User: An arginine on a strand of my target, an NmrA family NAD(P)-binding protein from Bacillota, offers a positive charge beside a helical patch of hydrophobic and polar side chains. How does my nanobody meet this site?

Target: MRPSFFMQNISGVHAFEIKEFNRIVVPVKKALTSFIDAEDIGEITAKVLSEPEKHKNKGYSITGGEAIDYNEVAKILSEELGREITYANLKPSLAKQYWIQIRGLDKEYSTVMEMLYMMTRMGTAKKVTTVYKDIMNKEPQTLRQFVRKNIKSWI

Starting nanobody: QVQLQESGGGVVGPGGSLRLACAFSGRIPSNYAIAWFRQTPGEERDFVAAIDWSGKIISYGDFVEGRFTITRDNAKNTVNLQMNFLKPEDTADYYCAAGRLDFLEDEYDYWGQGTQVTVSS

Predicted complex (target, then binder):
């Protein structure tokens, strides 16, 4: 299974700049990302493994229900947190410097982040499928629902 | 009270050099960084370079590509930006600013009035 991006990146690695600077720093311009909740991945994985004959020899692209850009991510965060959160679209190498020097993230980890976001910038993270809905018979969690559930990460 | 004053702007041909200076006075917090930003008309300010209070943490914008060097002289309360191999796209108003070390302008509390750099054939 090949997920796009976990919603947990927003509540984890990017939580600090959202909480402390009211911004999210991601170098992807207006590129779309289909975020998925890691809990939804866990649920569908367990379902697939519990029915091995039904899913034998099938490859799945598991995504959330929509592809959004980081301006929309910032808008959702602003509305749910009750304060203005902005999207800071730095160029990739400057975003890496920001993560290392301002955020204090590990250099090797920041290099991997830069590489992944450069691929997103080229449009590799925008795919949306119905696989979760088809297998689980329910909609995957939206980013807004995820933000409400995890609001402590940014307060 | 706190004032930042840029100097050293001017007109230069492509491939030329300029040295900008930022003189600061008044009570700037001792842990503040000094940064250079630039702006062309109708655009947002771009990060050029920053140097922390110790002089040890130095950062440059992507477009600098090794052509600029920022230095700090705490005895003279100045920060200098040596700009080499200038290109027409370096044409802008250059501003120095003081604040918490960051690549975004909203972390900077004090700003100079700017100095114009024009690179033309």
């Amino acid at each position: 299974m090949r997920p796009s991006f976990f919603m947990q990146n927003i509540s984890g690695v990017h939580a600090f700049e959202i909480k402390e600077f009211n911004r999210i720093v991601v170098p992807v311009k207006k590129a779309l990302t289909s975020f998925i909740d890691a809990e939804d991945i866990g649920e569908i994985t367990a379902k697939v493994l519990s029915e091995p004959e039904k899913h034998k020899n099938k490859g799945y692209s598991i995504t959330g229900g929509e592809a959004i850009d980081y301006n929309e991510v910032a808008k959702i965060l602003s509305e749910e947190l009750g304060r203005e959160i902005t999207y800071a679209n730095l160029k990739p190498s400057l975003a890496k410097q920001y993560w290392i020097q301002i955020r204090g993230l590990d250099k090797e980890y920041s290099t991997v982040m830069e590489m992944l976001y450069m691929m997103t910038r080229m449009g590799t993270a925008k795919k949306v499928t119905t696989v979760y809905k088809d297998i689980m018979n329910k909609e995957p969690q939206t980013l807004r629902q995820f933000v409400r559930k995890n609001i402590k990460s940014w307060i | 009270q706190v004032q930042l004053q840029e100097s050293g702007g001017g007109v230069v041909g492509p491939g030329g050099s300029l040295r900008l200076a930022c003189a600061f006075s008044g009570r700037i917090p001792s842990n503040y960084a000094i940064a250079w930003f630039r702006q062309t008309p109708g655009e947002e300010r771009d990060f050029v370079a920053a140097i922390d209070w110790s002089g040890k943490i130095i950062s440059y914008g992507d477009f600098v590509e090794g052509r600029f060097t920022i230095t700090r002289d705490n005895a003279k309360n100045t920060v200098n930006l040596q700009m080499n191999f200038l290109k027409p796209e370096d044409t802008a108003d250059y501003y120095c600013a003081a604040g918490r070390l960051d690549f975004l302008e909203d972390e900077y509390d004090y700003w100079g009035q700017g100095t114009q750099v024009t690179v033309s054939s």

Advisor: Every structure and binding outcome here comes from prediction, not measurement. Numbering runs sequentially along each chain, without an antibody scheme.

That arginine is target Arg23. In the binder's CDR3, Asp102, Asp106 and Glu107 form salt bridges with it, and Leu104 lies against it. Binder Arg100 and Glu107 rest on target Phe21, Leu101 meets target Ile102, and Phe103 covers target Leu94, Gln97 and Tyr98. From CDR2, Ser59 hydrogen-bonds to target Gln101. Framework residues Phe47, Tyr60 and Asp62 add contacts between target Lys91 and Gln97.

The best design so far serves as the parent sequence for each variant.

User: What does L101A/D102W/D106P do?

Advisor: Predicted affinity decreases. These CDR3 mutations remove two acidic partners of target Arg23 and shorten the leucine that meets target Ile102. The variant has no reliable placement, so its new contacts are unknown and lost charge pairing is only a plausible cause.

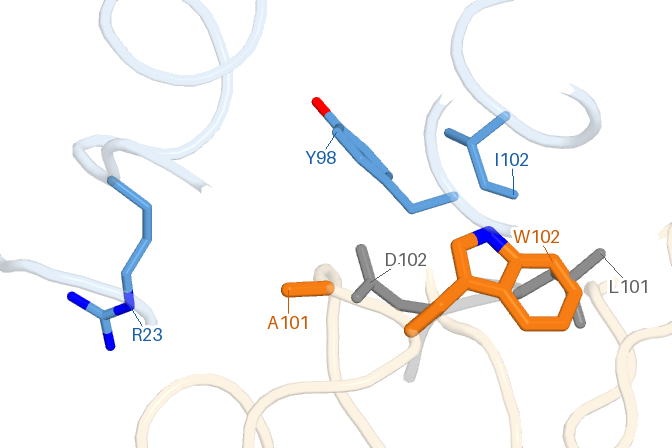
Binder mutations D102W and L101A, with old side chains in gray and new ones in orange, beside target Arg23, Tyr98 and Ile102 in blue. Throughout, dashed lines are the polar contacts of just the one model drawn; the text counts only contacts that most of the models share.

User: And I57S/L101I/D106N?

Advisor: The modelled interface deteriorates. In the parent sequence, CDR2's Ile57 only grazes target Gln101. Isoleucine at 101 changes the shape offered to target Ile102, while asparagine at 106 keeps aspartate's size without its charge for Arg23. The pose is uncertain, and any of the three could be responsible.

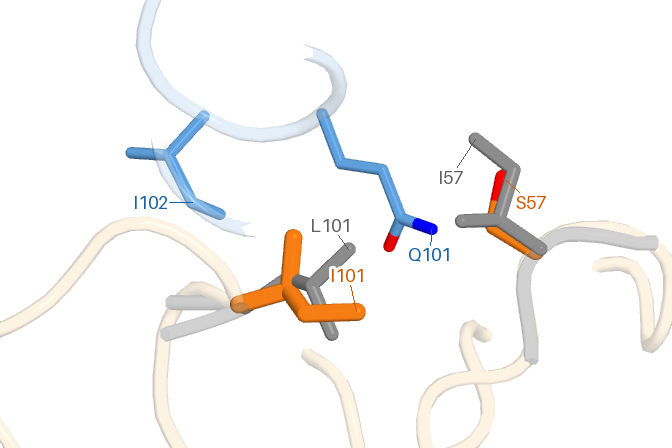
L101I and I57S, overlaid on the parent's pose, near target Gln101 and Ile102.

User: What about R100F alone?

Advisor: It decreases predicted affinity. Binder Arg100 lies against target Phe21, and although two aromatic rings can pair well, no dependable pose emerges. Arginine's charge or flexibility may suit that ring better.

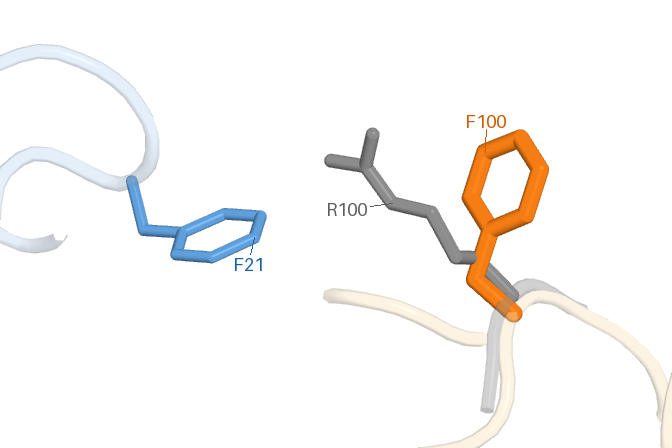
R100F, overlaid on the parent's pose, beside target Phe21.

User: How does L104G fare?

Advisor: The modelled interface deteriorates, and the nanobody's position becomes unclear. Glycine deletes the side chain resting on target Arg23 and gives CDR3 more backbone freedom. Either could be costly in this parent sequence.

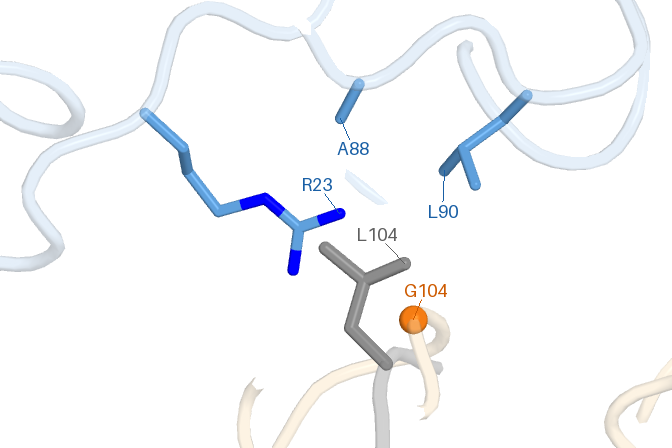
L104G with target Arg23, Ala88 and Leu90.

User: What happens with D102N/L104D/E107Y?

Advisor: Predicted affinity decreases. Two acids that bridge to target Arg23 become neutral, and the leucine beside it becomes acidic. Relocating a negative charge apparently fails to compensate, though there is no trustworthy pose to show why.

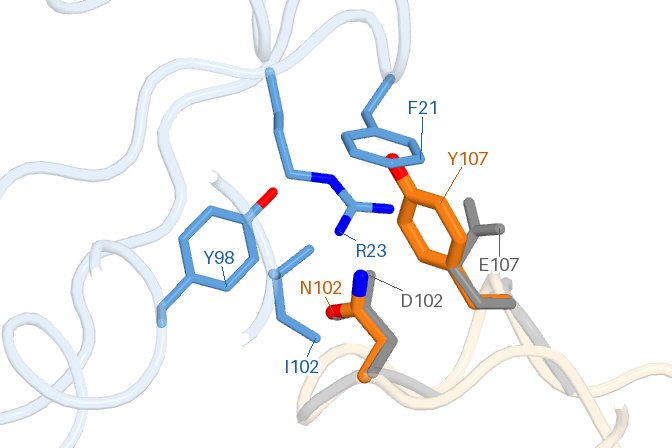
E107Y and D102N, overlaid on the parent's pose, with target Phe21, Arg23, Tyr98 and Ile102.

User: And S59R/R100Q/L104Q?

Advisor: This variant's modelled interface deteriorates, with no settled placement. A long cation replaces the serine bonded to target Gln101, and polar amides replace the side chains lying on target Phe21 and Arg23. Their effects cannot be separated.

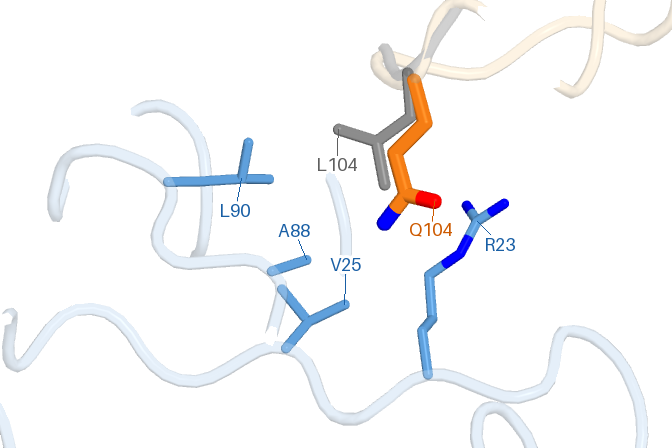
L104Q, overlaid on the parent's pose, among target Arg23, Val25, Ala88 and Leu90.

User: What does D102R do by itself?

Advisor: Predicted affinity decreases. Binder Asp102 pairs with target Arg23, and reversing its charge removes that attraction. Repulsion may add to the loss, but the pose is too uncertain to tell.

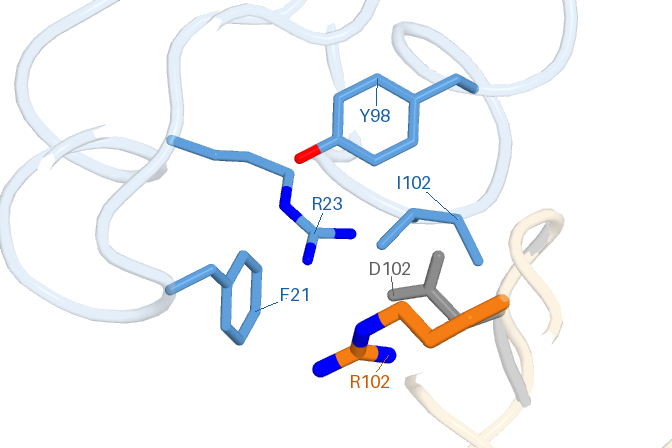
D102R with target Phe21, Arg23, Tyr98 and Ile102.

User: How about A33E/D102L/F103Y?

Advisor: The modelled interface deteriorates. Ala33 in CDR1 has no consistent target contact to lose. Leucine at 102 gives up a salt bridge to target Arg23, and tyrosine adds a hydroxyl to the ring covering target Leu94, Gln97 and Tyr98. Burying that hydroxyl could be costly, although the new contacts are unresolved.

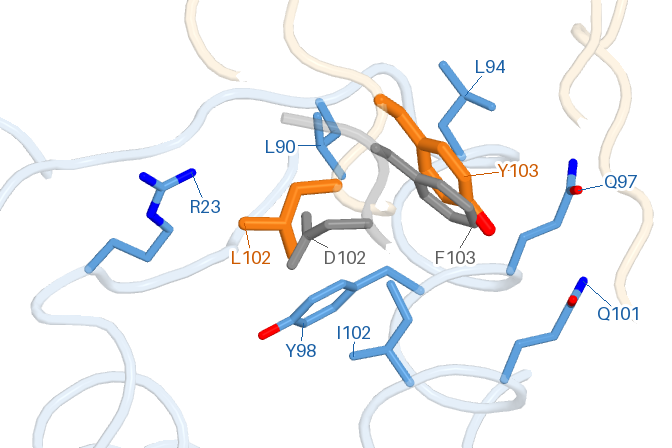
F103Y and D102L with target residues including Arg23, Leu94, Gln97 and Tyr98.

User: What about D102T?

Advisor: A decrease in predicted affinity follows, with no clear pose. Threonine is small and polar but cannot form a salt bridge with target Arg23. This suggests that losing the aspartate is harmful even without added bulk or a reversed charge.

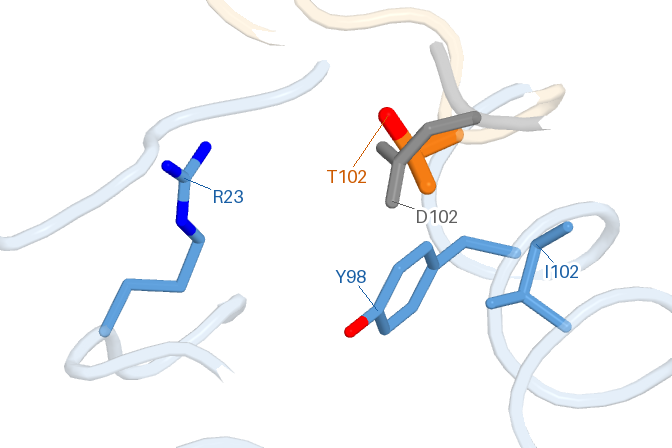
D102T beside target Arg23, Tyr98 and Ile102.

User: And L104S?

Advisor: With serine there, the modelled interface deteriorates and the placement is unreliable. Like glycine, it lacks leucine's nonpolar surface, which this parent sequence seems to use against target Arg23.

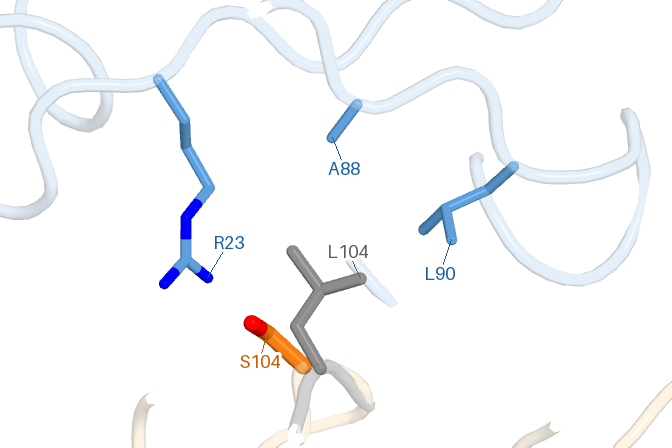
L104S, overlaid on the parent's pose, near target Arg23, Ala88 and Leu90.

User: What comes of L101D?

Advisor: Predicted affinity decreases. Binder Leu101 makes a hydrophobic contact with target Ile102, whereas a carboxylate is costly to strip of water beside a nonpolar group. That mismatch is an inference, since the variant has no dependable pose.

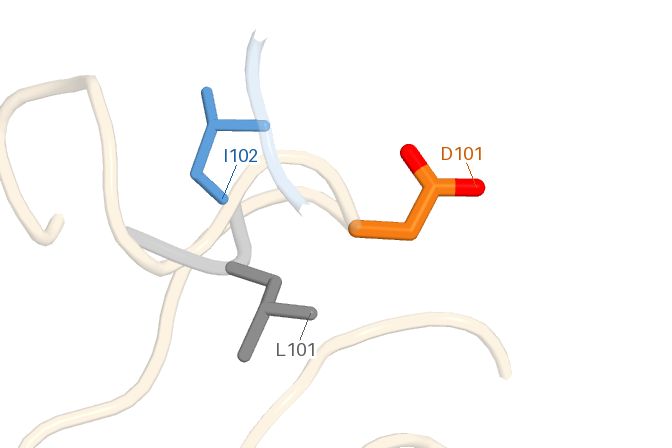
L101D, overlaid on the parent's pose, beside target Ile102.

User: How does S59Y/L104G/E107M fare?

Advisor: The modelled interface improves greatly, and this variant becomes the parent sequence. Binder Tyr59 trades serine's hydrogen bond for packing against target Gln101 and Ile102. Met107 gives up glutamate's salt bridge but lies against both target Phe21 and Arg23, where a flexible nonpolar chain plausibly suits the ring and arginine's hydrocarbon stem. Gly104 only brushes target Arg23 and Leu90.

Elsewhere, framework Asp46 gains a salt bridge to target Lys91. The binder loses Tyr60's backbone hydrogen bond to Gln97, Asp62's bond to the Leu94 backbone, and Leu101's packing on Ile102.

Because L104G alone decreases predicted affinity, its companions seem either to outweigh it or to change its effect. Neither can be credited individually.

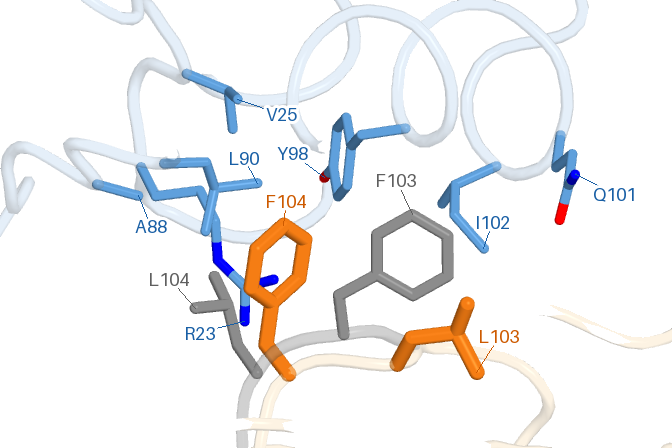
F103L and L104F, overlaid on the parent's pose, with target Arg23, Leu90, Tyr98 and their neighbours.

User: Before building on that, how does S59E/F103L/L104F compare with the starting sequence?

Advisor: Its predicted affinity decreases, so none of its mutations is carried forward. Glutamate replaces the serine bonded to target Gln101, position 103 loses the ring that covers target Leu94, Gln97 and Tyr98, and a bulkier side chain replaces the leucine on target Arg23. Ring placement may matter, but the pose is unresolved. The parent sequence from here is the one carrying S59Y/L104G/E107M.

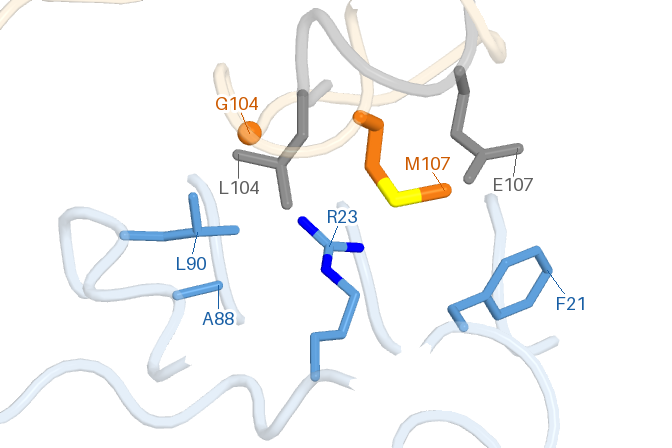
E107M and L104G with target Phe21, Arg23, Ala88 and Leu90.

User: From that parent sequence, what does Y59S/D102I/M107Q do?

Advisor: Predicted affinity decreases sharply, and no reliable pose remains. The variant removes the ring against target Gln101 and Ile102, drops a salt bridge to Arg23, and puts an amide where methionine meets Phe21. The loss of Asp102 is a reasonable suspect, but all three may contribute.

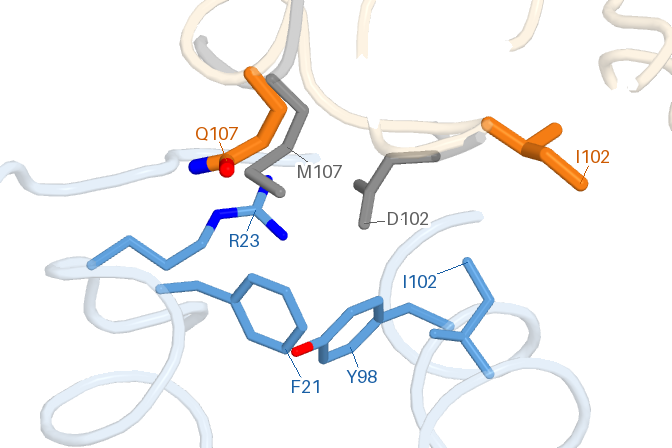
M107Q and D102I, overlaid on the parent's pose, with target Phe21, Arg23, Tyr98 and Ile102.

User: And Y59L?

Advisor: Predicted affinity increases, so Leu59 joins Gly104 and Met107 in the parent sequence. Leucine still rests on target Gln101 but lacks tyrosine's contact with Ile102. In the framework, Asp62 gains a salt bridge to target Lys91, while Phe47 loses its packing on target Leu94. An aromatic ring is evidently unnecessary at 59, and the smaller side chain may let the nanobody settle differently.

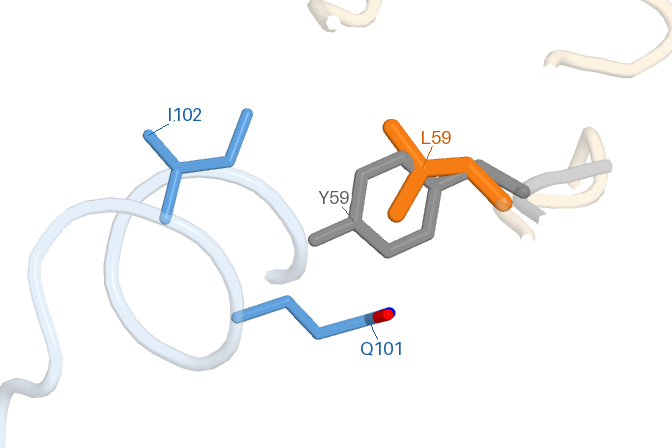
Y59L beside target Gln101 and Ile102.

User: What about R100K/L101N/G104Y?

Advisor: The modelled interface deteriorates badly. Lysine keeps the charge at 100 but lacks arginine's flat group to offer target Phe21. Asparagine replaces a leucine that now only grazes target Ile102, and tyrosine adds bulk near target Arg23 and Leu90. Crowding or an altered loop shape is possible, but the new contacts are unknown.

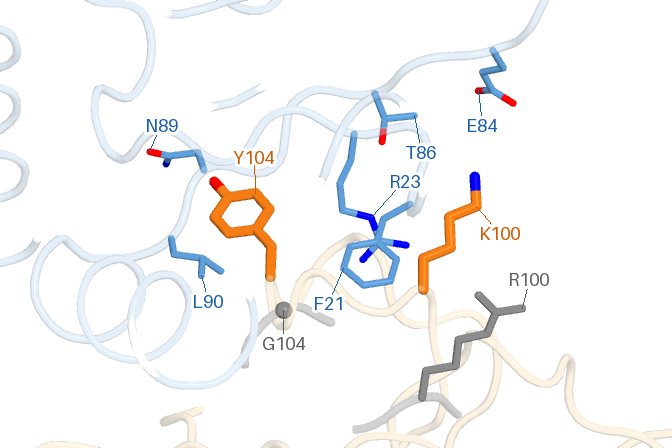
G104Y and R100K with target residues including Phe21, Arg23 and Leu90.

User: How does L101F/D102E/D106G turn out?

Advisor: There is a large decrease in predicted affinity, with an uncertain pose. In the parent sequence, Asp102 and Asp106 both bridge to target Arg23, and Asp102 also rests on target Tyr98. The variant lengthens one acid, deletes the other and enlarges the residue near target Ile102, which may together disturb the charge pairing.

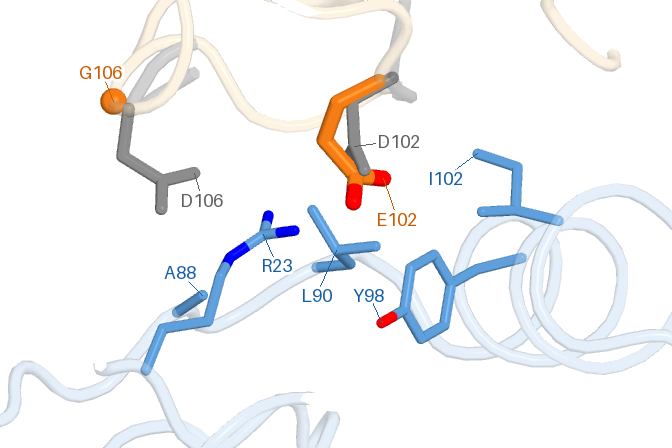
D102E and D106G, overlaid on the parent's pose, with target residues including Arg23, Tyr98 and Ile102.

User: And L59S/F103Y/M107A?

Advisor: The modelled interface deteriorates markedly, leaving the placement in doubt. Serine and alanine shrink the side chains that cover target Gln101, Phe21 and Arg23. Tyrosine adds a hydroxyl to the ring lying among target Leu94, Gln97, Tyr98 and Ile102. Lost nonpolar contact is a likely explanation, though no mutation is isolated.

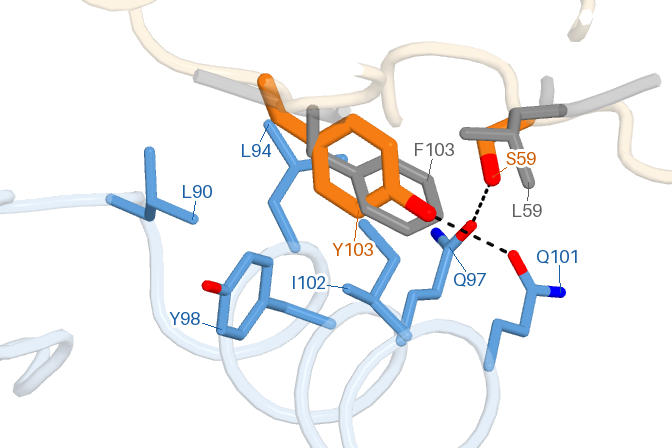
F103Y and L59S with target residues including Leu94, Gln97, Tyr98 and Gln101.

User: Which design comes out best, and what does this target want?

Advisor: The best carries S59L/L104G/E107M relative to the start, with a large increase in predicted affinity and a confidently modelled interface.

Final nanobody: QVQLQESGGGVVGPGGSLRLACAFSGRIPSNYAIAWFRQTPGEERDFVAAIDWSGKIILYGDFVEGRFTITRDNAKNTVNLQMNFLKPEDTADYYCAAGRLDFGEDMYDYWGQGTQVTVSS

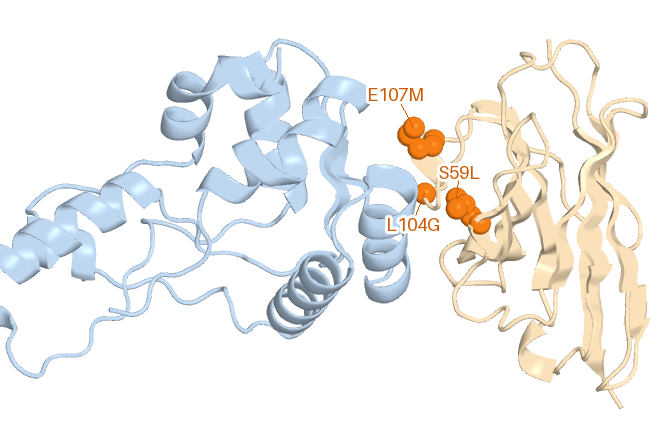
The whole final complex, with the target in pale blue, the binder in pale orange and the side chains that differ from the start as orange spheres.

The predictions favor aspartates at binder positions 102 and 106 to pair with target Arg23. The case is firmer for Asp102, since Asp106 changes only alongside other residues. They also favor Arg100 against target Phe21, flexible nonpolar Met107 across Phe21 and Arg23, and Phe103 on the helical patch of Leu94, Gln97, Tyr98 and Ile102, although positions 103 and 107 are never varied alone. At 59, leucine is preferred to tyrosine against target Gln101. Framework Asp46 and Asp62 supply negative charge for target Lys91, and Asp62 also hydrogen-bonds to target Ser93.

The predictions disfavor neutralizing or reversing Asp102, placing phenylalanine at 100, and placing an acid at 101. Shrinking Leu104 is also disfavored on its own, and glycine there appears in a favored design only when Met107 and a larger side chain at 59 accompany it.